The surface this binder covers at the outset combines exposed leucines, prolines and an isoleucine with several charged side chains. It belongs to a helix-turn-helix DNA binding domain protein from Caudoviricetes, the tailed phages.

Target sequence: MNTTETAAPVVHGAWDATALCTGTHGGSLASAKHNADRITCPACLEILDPELVARPVLIHSLAGQLEISLPEAARRVTFTTRELGWEARSTYTPAQAAEVERCIAADVRAGK

Starting minibinder, 88 residues: MDVDAAFAEIRATIERGMEIAASGVTQEIKDAAQRLYRTADDRLDALPDEAQKSPEFERLFKRKLDLEQALAILDLAINRLNRRLRAQ

Computed backbone of the complex, before any changes:
């Protein structure tokens, strides 16, 4: 039934023997509850790491929330990250994401 | 400049980056896809102002963000794998 893929070994996270990401029937499974440290599938890791917010997710959220374009939201995220004294980054903790959102929303509401 | 040809080249670059980013969990794969992301980002930024106002630009910008997200996820996966291998 299962086939061995010859590319890089992919280990999917699973809940009750069902992969966390959709359409994942290749590769092996590791229990998200007991063996999370073995998981390598990028989509599964995004699901399992709810404490990190990818920069594009933050950009999309702000664009929708504030009704601004994606390029404008991207520019504001970059500027606000720098203004808060943080290095450029691909991911934010939930607290960091919330602070960026708060700052940008305040700026947009003030017409800045 | 032939804006339609530039859009097509940018689209192909982003989609190739997406294919590479999905092909495995190694630093070499991440670096290759990252280079394509940078190329696409630079080419989008270099387009004439009128082209940057078009619906195709917006679609490509959104797709570029999809690639950036794939790269961020890939980086997290690589870091987790490396941590596990060092623990052995």
């Amino acid at each position: 039934m299962n086939t061995t893929e010859t590319a890089a070994p992919v280990v999917h996270g699973a809940w009750d023997a069902t992969a966390l990401c959709t359409g994942t029937h290749g590769g092996s499974l590791a229990s998200a509850k007991h063996n999370a440290d073995r998981i390598t599938c990028p989509a599964c890791l995004e699901i399992l790491d709810p404490e990190l917010v990818a920069r594009p997710v933050l950009i999309h959220s702000l664009a929708g929330q504030l009704e601004i374009s994606l390029p404008e939201a991207a520019r504001r995220v970059t500027f606000t990250t720098r203004e808060l004294g943080w290095e450029a980054r691909s991911t934010y903790t939930p607290a960091q994401a919330a602070e960026v959102e708060r700052c940008i929303a305040a700026d947009v509401r003030a017409g800045k | 400049m032939d804006v339609d040809a530039a859009f097509a080249e940018i689209r192909a670059t982003i989609e190739r980056g997406m294919e590479i980013a999905a092909s495995g969990v190694t630093q070499e794969i991440k670096d290759a896809a990252q280079r394509l992301y940078r190329t696409a980002d630079d080419r989008l930024d270099a387009l004439p102002d009128e082209a940057q106002k078009s619906p195709e630009f917006e679609r490509l910008f959104k797709r570029k963000l999809d690639l950036e997200q794939a790269l961020a996820i890939l980086d997290l996966a690589i870091n987790r794998l490396n941590r596990r291998l060092r623990a052995q």

The binder meets the target with its fourth helix. Toward one end, binder Phe61, Lys62 and Leu65 cover target Ile59, His60, Leu70, Pro71 and Ala74. In the middle, binder Glu68 pairs with target Arg55, and the later turns reach target residues between Arg38 and Leu52.

All structures and binding effects here come from computation, not measurement. Each variant makes replacements in the current lead, which is initially the starting design. Replaced residues lie on the binder's fourth helix unless noted.

## Variant 1: L65A/I73E

Leu65 rests against target Ile59 and Leu70, and Ile73 against target Pro42 and Glu46. True or false: with L65A/I73E, the binder no longer binds as well as the current lead?

Prediction: True, it binds less well. No reliable binding arrangement emerges. Alanine probably leaves a hydrophobic gap, and glutamate may repel target Glu46, but their effects cannot be separated.

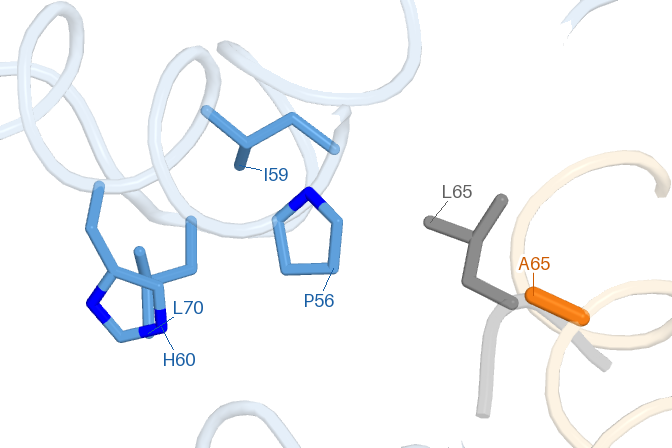
L65A, with the old side chain gray, the new one orange, and target Pro56, Ile59, His60 and Leu70 blue. Here and below, any dashes link polar atoms that lie close in one sampled model; the description keeps to bonds found in a majority of the models.

## Variant 2: F57N/I73D/R80N

Phe57 grazes target Pro71, Ile73 meets target Pro42 and Glu46, and Arg80 lies on target Leu45 while forming a salt bridge with Asp49. What is the binding outcome of F57N/I73D/R80N?

Prediction: A reduction, so the starting design stays. The binder's placement becomes uncertain. These short polar side chains plausibly give up nonpolar contact, and asparagine cannot form a salt bridge.

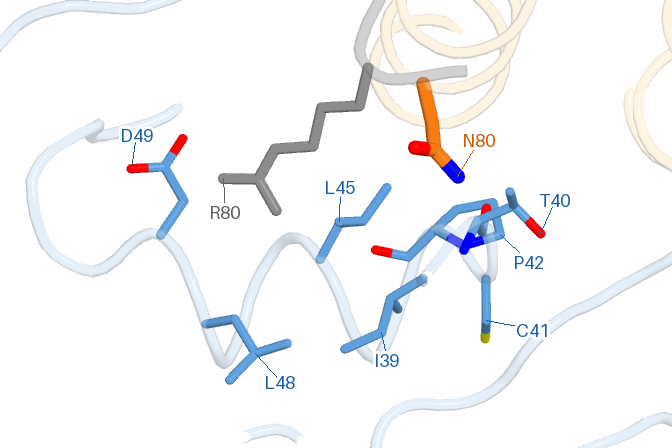
R80N laid onto the earlier pose, near target Pro42, Leu45, Leu48 and Asp49.

## Variant 3: L76V

Leu76 sits against target Leu52. Will the target be bound less tightly after L76V?

Prediction: No, far more tightly, and this becomes the current lead. Val76 only brushes target Leu52 and Thr91, the binder shifts, and its Ile73 leaves target Glu46. The shorter side chain may let the helix settle better as a whole, though local contacts alone do not explain the gain.

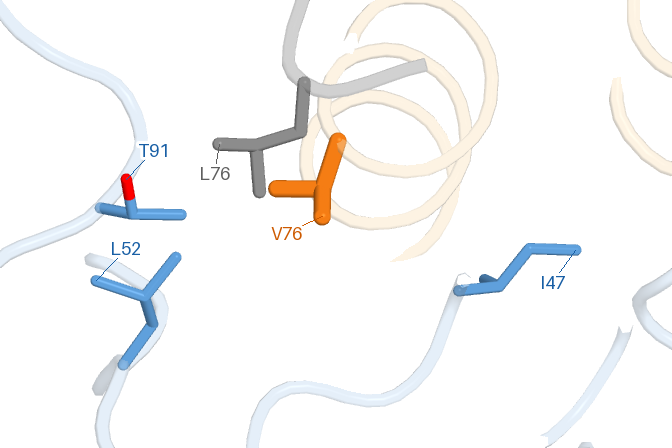
L76V beside target Ile47, Leu52 and Thr91.

## Variant 4: V76Q/R86G

Val76 lightly touches target Leu52 and Thr91, while Arg86 has no lasting partner on the target. How would you describe the impact of V76Q/R86G on binding?

Prediction: Strongly negative, most likely, and the pair is dropped. The binder shifts, but Gln76 keeps the same faint contacts and Gly86 gains none. The contacts leave this loss unexplained.

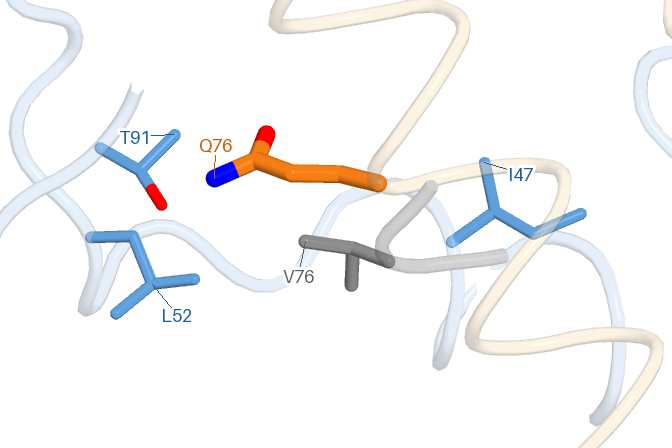
V76Q beside target Ile47, Leu52 and Thr91.

## Variant 5: K62R/Q69L

In the current lead, Lys62 lies against target Leu70 and Gln69 against target Pro56. Can you identify the impact of K62R/Q69L on binding strength?

Prediction: Binding strength increases, and both replacements are carried forward. The binder repositions, with each new residue keeping its predecessor's partner. Leucine may suit the nonpolar proline ring better than glutamine does, although arginine could also contribute.

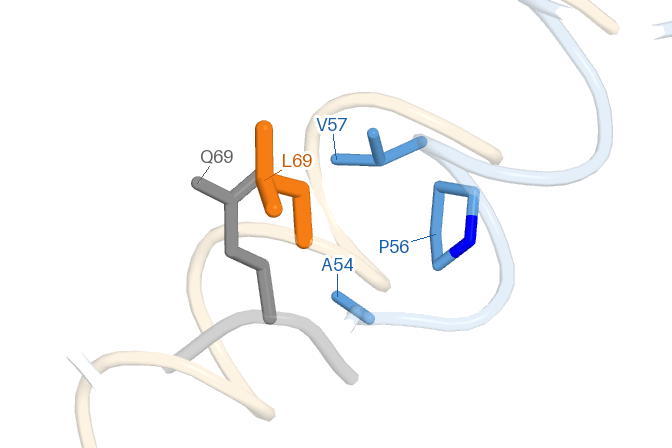
Q69L beside target Ala54, Pro56 and Val57.

## Variant 6: E68L/L69E

Glu68 forms a salt bridge with target Arg55, and both it and Leu69 touch target Pro56. Is E68L/L69E likely to make the binder stickier toward the target?

Prediction: No, likely far less sticky. The swap yields no dependable complex and is discarded. The binder's composition is unchanged, which suggests that placement matters, with the charge beside target Arg55 and the hydrocarbon over Pro56.

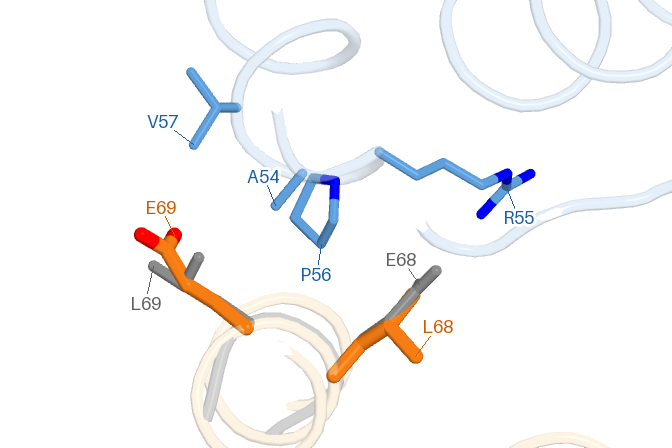
E68L/L69E laid onto the earlier pose, near target Ala54, Arg55, Pro56 and Val57.

## Variant 7: E68Y/R80Y

Glu68 pairs with target Arg55, while Arg80 now hydrogen bonds to the backbone of target Ile47. True or false: E68Y/R80Y binds less well than the current lead?

Prediction: True, much less well. The binder cannot be placed with confidence. Tyrosine is bulky and neutral, so lost charge pairing is a plausible cause, as is disruption of the backbone hydrogen bond.

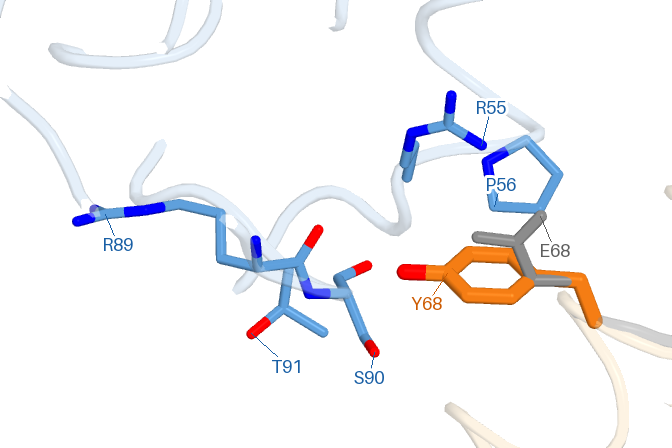
E68Y laid onto the earlier pose, near target Arg55, Pro56, Arg89 and Thr91.

## Variant 8: G24P/L65R/E68D

Gly24 lies in a binder loop with no regular target contact. Leu65 covers target Pro56, Ile59 and Leu70, and Glu68 reaches target Arg55. What is the binding outcome of G24P/L65R/E68D?

Prediction: A large reduction, with no clear docking position. Arginine probably puts charge into a hydrophobic patch, and aspartate may be too short for the salt bridge. Proline could also strain the loop.

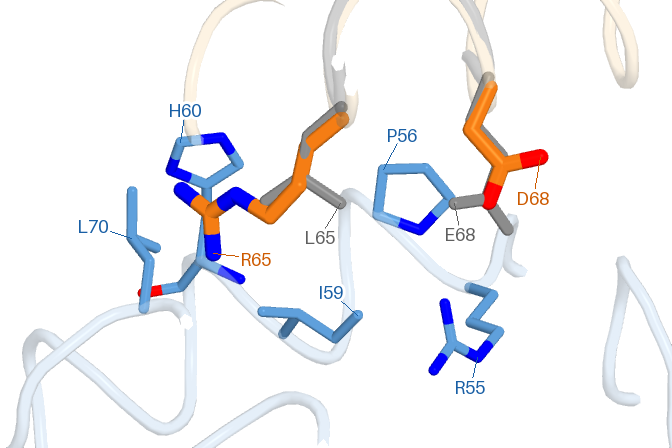
L65R/E68D laid onto the earlier pose, near target Arg55, Pro56, Ile59 and Leu70.

## Variant 9: F61W/E68L/R80H

Phe61 nestles against target Leu70, Pro71 and Ala74. Glu68 engages target Arg55, and Arg80 the backbone of target Ile47. Will the target be bound less tightly after F61W/E68L/R80H?

Prediction: Yes, far less tightly. The modelled complex is too uncertain to show new contacts. Leucine cannot keep the salt bridge, tryptophan may crowd its site, and histidine has less reach than arginine. Any of these could contribute.

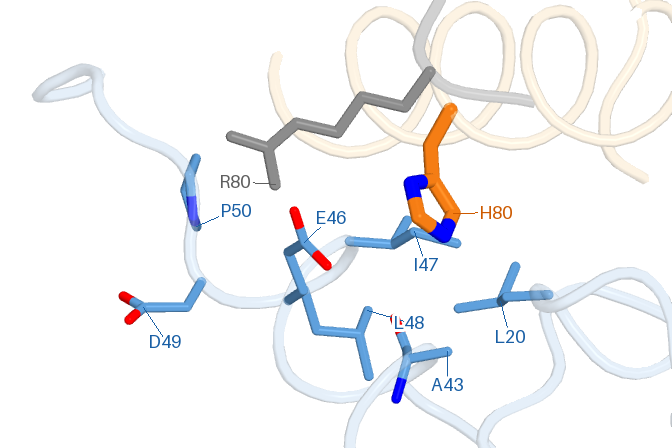
R80H laid onto the earlier pose, near target Glu46, Ile47 and Asp49.

## Variant 10: E58H/V76Q/R84A

Glu58 skims target Leu70 and Pro71, Val76 now grazes target Ile47, and Arg84 brushes target Thr22 and Ala43. How would you describe the impact of E58H/V76Q/R84A on binding?

Prediction: Positive, most likely, and all three join the current lead. In a shifted pose, His58 rests on target Pro71, Gln76 lightly meets target Leu52 and Thr91, and Ala84 has no stable contact. The histidine ring against proline may explain the gain, though it is not tested alone. V76Q also appears in the unfavorable variant 4, a reminder not to judge one replacement by its group's result.

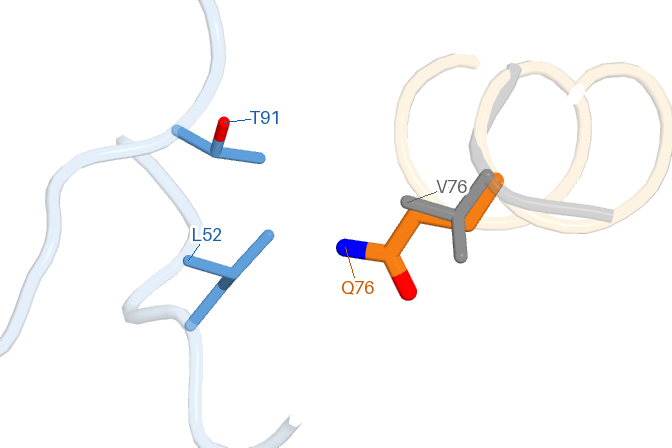
V76Q near target Leu52 and Thr91, with the old binder laid onto the new pose.

## Variant 11: R62E/L65A/Q76R

Arg62 lies along target His60 and Leu70, Leu65 covers target Pro56, Ile59 and Leu70, and Gln76 skims target Leu52 and Thr91. What does R62E/L65A/Q76R do to binding strength?

Prediction: Binding strength decreases sharply, and no trustworthy pose remains. As in variant 1, alanine probably removes central hydrophobic contact, though the charge changes at positions 62 and 76 may add to the loss.

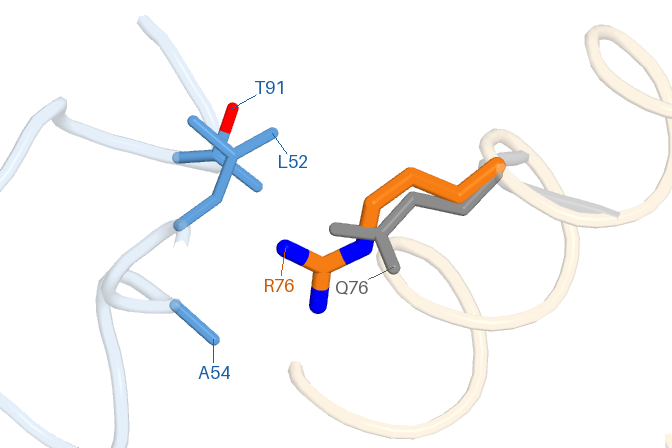
Q76R laid onto the earlier pose, near target Leu52, Ala54 and Thr91.

## Variant 12: Q52K

Gln52, on the binder's third helix, makes no consistent target contact. Is Q52K likely to make the binder stickier?

Prediction: No, likely unchanged, and the current lead stays. Although the pose moves, Lys52 finds no partner either, which fits a position outside the interface.

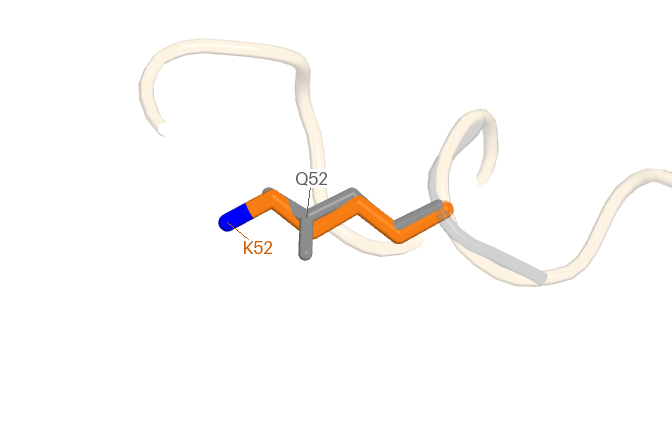
Q52K, with the old binder laid onto the new pose and no target residue close enough to draw.

## Variant 13: E68L/A72N

Glu68 lies against target Arg55 and Pro56, pairing with the arginine's charge, while Ala72 just reaches target Ala54, Ser90 and Thr91. True or false: with E68L/A72N, binding falls below that of the current lead?

Prediction: True, far below. The binder has no well-defined placement. Losing the salt bridge is again a likely cause, although asparagine may also be too large for the space alanine occupies.

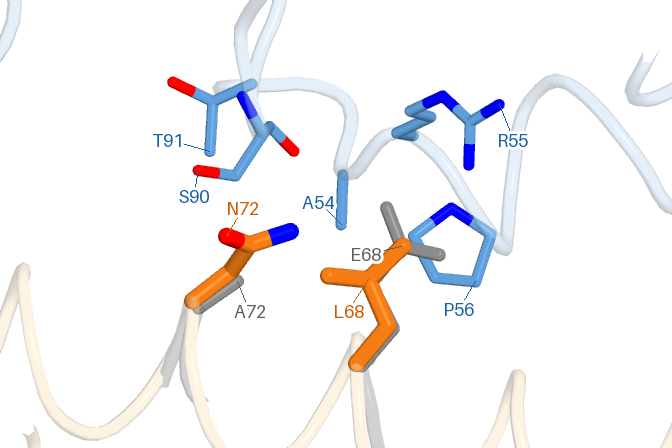
E68L/A72N laid onto the earlier pose, near target Ala54, Arg55, Pro56, Ser90 and Thr91.

## Variant 14: D75Q/R86G

Neither Asp75 nor Arg86 stays in contact with the target. What is the binding outcome of D75Q/R86G?

Prediction: No meaningful change, so neither is kept. The binder moves, but the new residues remain unengaged. R86G is tolerated here, so the loss in variant 4 cannot simply be blamed on glycine's tendency to loosen helices.

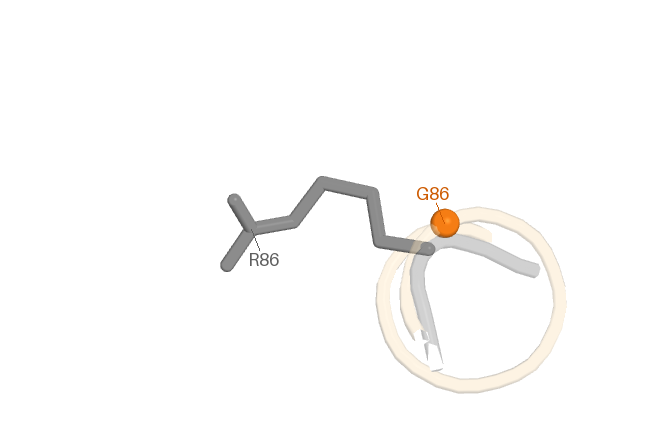
R86G, with the old binder laid onto the new pose and no target residue close enough to draw.

## Variant 15: L65F/R83E

Leu65 sits among target Pro56, Ile59 and Leu70, and Arg83 makes glancing contact with target Glu46. Will the target be bound less tightly after L65F/R83E?

Prediction: Yes, much less tightly, with no convincing bound arrangement. Phenylalanine is hydrophobic, but its rigid ring may not fit where leucine does. The new glutamate could also repel target Glu46.

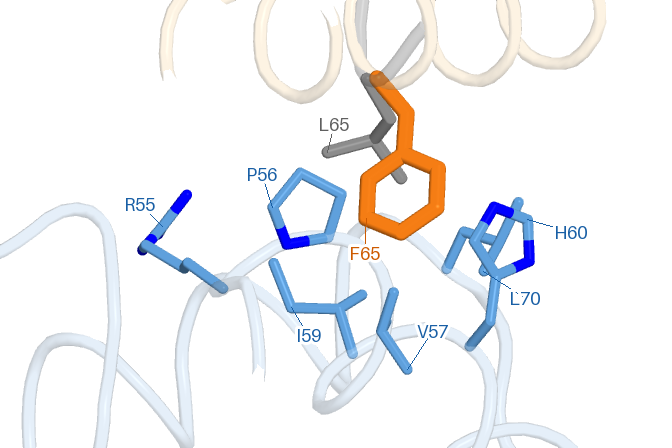
L65F laid onto the earlier pose, near target Pro56, Ile59, His60 and Leu70.

## Variant 16: E19R/I73K

Glu19, on the binder's first helix, has no persistent target contact, and by now neither does Ile73. How would you describe the impact of E19R/I73K on binding?

Prediction: Positive, most likely, and this becomes the current lead. Neither Arg19 nor Lys73 gains a steady partner, so direct contacts do not explain it. Added positive charge might attract acidic target residues such as Glu46 from a distance, but that is conjecture.

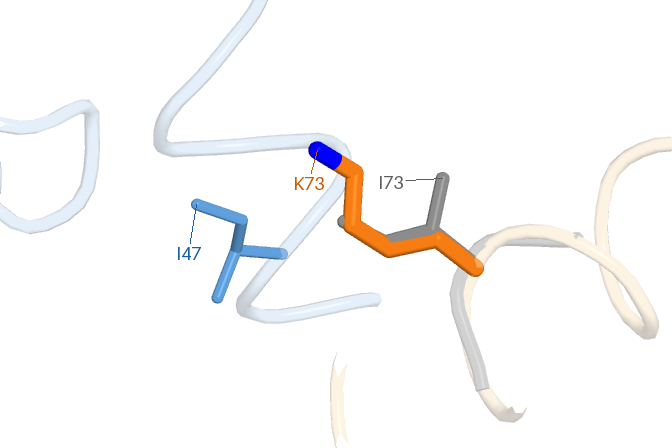
I73K near target Ile47, with the old binder laid onto the new pose.

## Variant 17: L65F/R80L

Leu65 contacts target Pro56, Ile59 and Leu70, while Arg80 now forms a salt bridge with target Glu46. Can you identify the impact of L65F/R80L on binding strength?

Prediction: Binding strength decreases greatly, and the complex cannot be modelled reliably. Another loss involving phenylalanine supports the idea of crowding at position 65, but leucine at 80 also removes a charge pair.

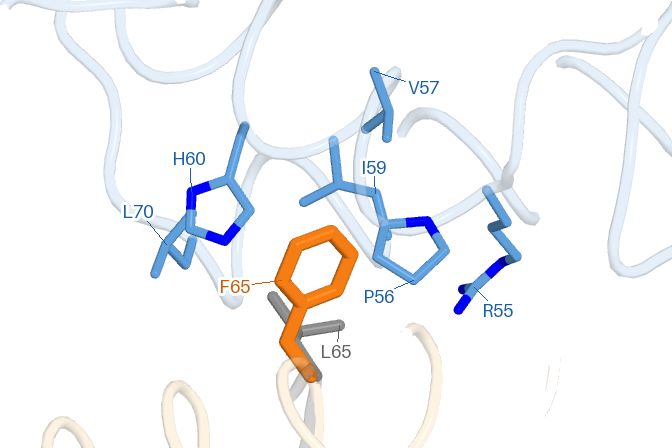
L65F laid onto the earlier pose, beside target Pro56, Ile59, His60 and Leu70.

## What this target wants from a binder

The best design is variant 16, predicted to bind far better than the start and with a confidently modelled interface. It carries E19R/E58H/K62R/Q69L/I73K/L76Q/R84A.

Final sequence: MDVDAAFAEIRATIERGMRIAASGVTQEIKDAAQRLYRTADDRLDALPDEAQKSPEFHRLFRRKLDLELALAKLDQAINRLNRALRAQ

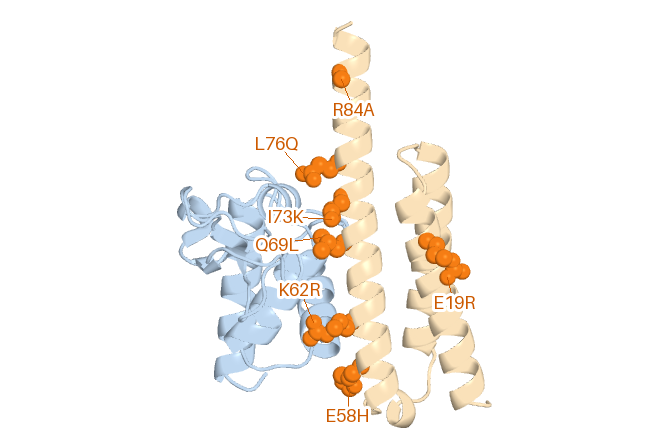
The final complex, with the target pale blue, the binder pale orange, and side chains that differ from the start as orange spheres.

The predictions favor a helix that lays nonpolar surface across the target's Pro56, Ile59, Leu70 and Pro71. Binder Leu65 sits at the center, with Leu69 on target Pro56 and the long Arg62 side chain along target His60 and Leu70. The rings of binder Phe57, His58 and Phe61 gather around target Pro71. Salt bridges complete the interface, joining binder Glu68 to target Arg55 and binder Arg80 to target Glu46. At position 76, they favor valine's light contact over the original leucine, and glutamine is accepted in the final combination.

They argue against shrinking, enlarging or charging Leu65, against shortening or neutralizing Glu68, and against giving up Arg80. Every variant altering these residues is predicted to bind less well, although each also carries other replacements. With the same caution, they disfavor acidic side chains at binder positions 62, 69, 73 and 83.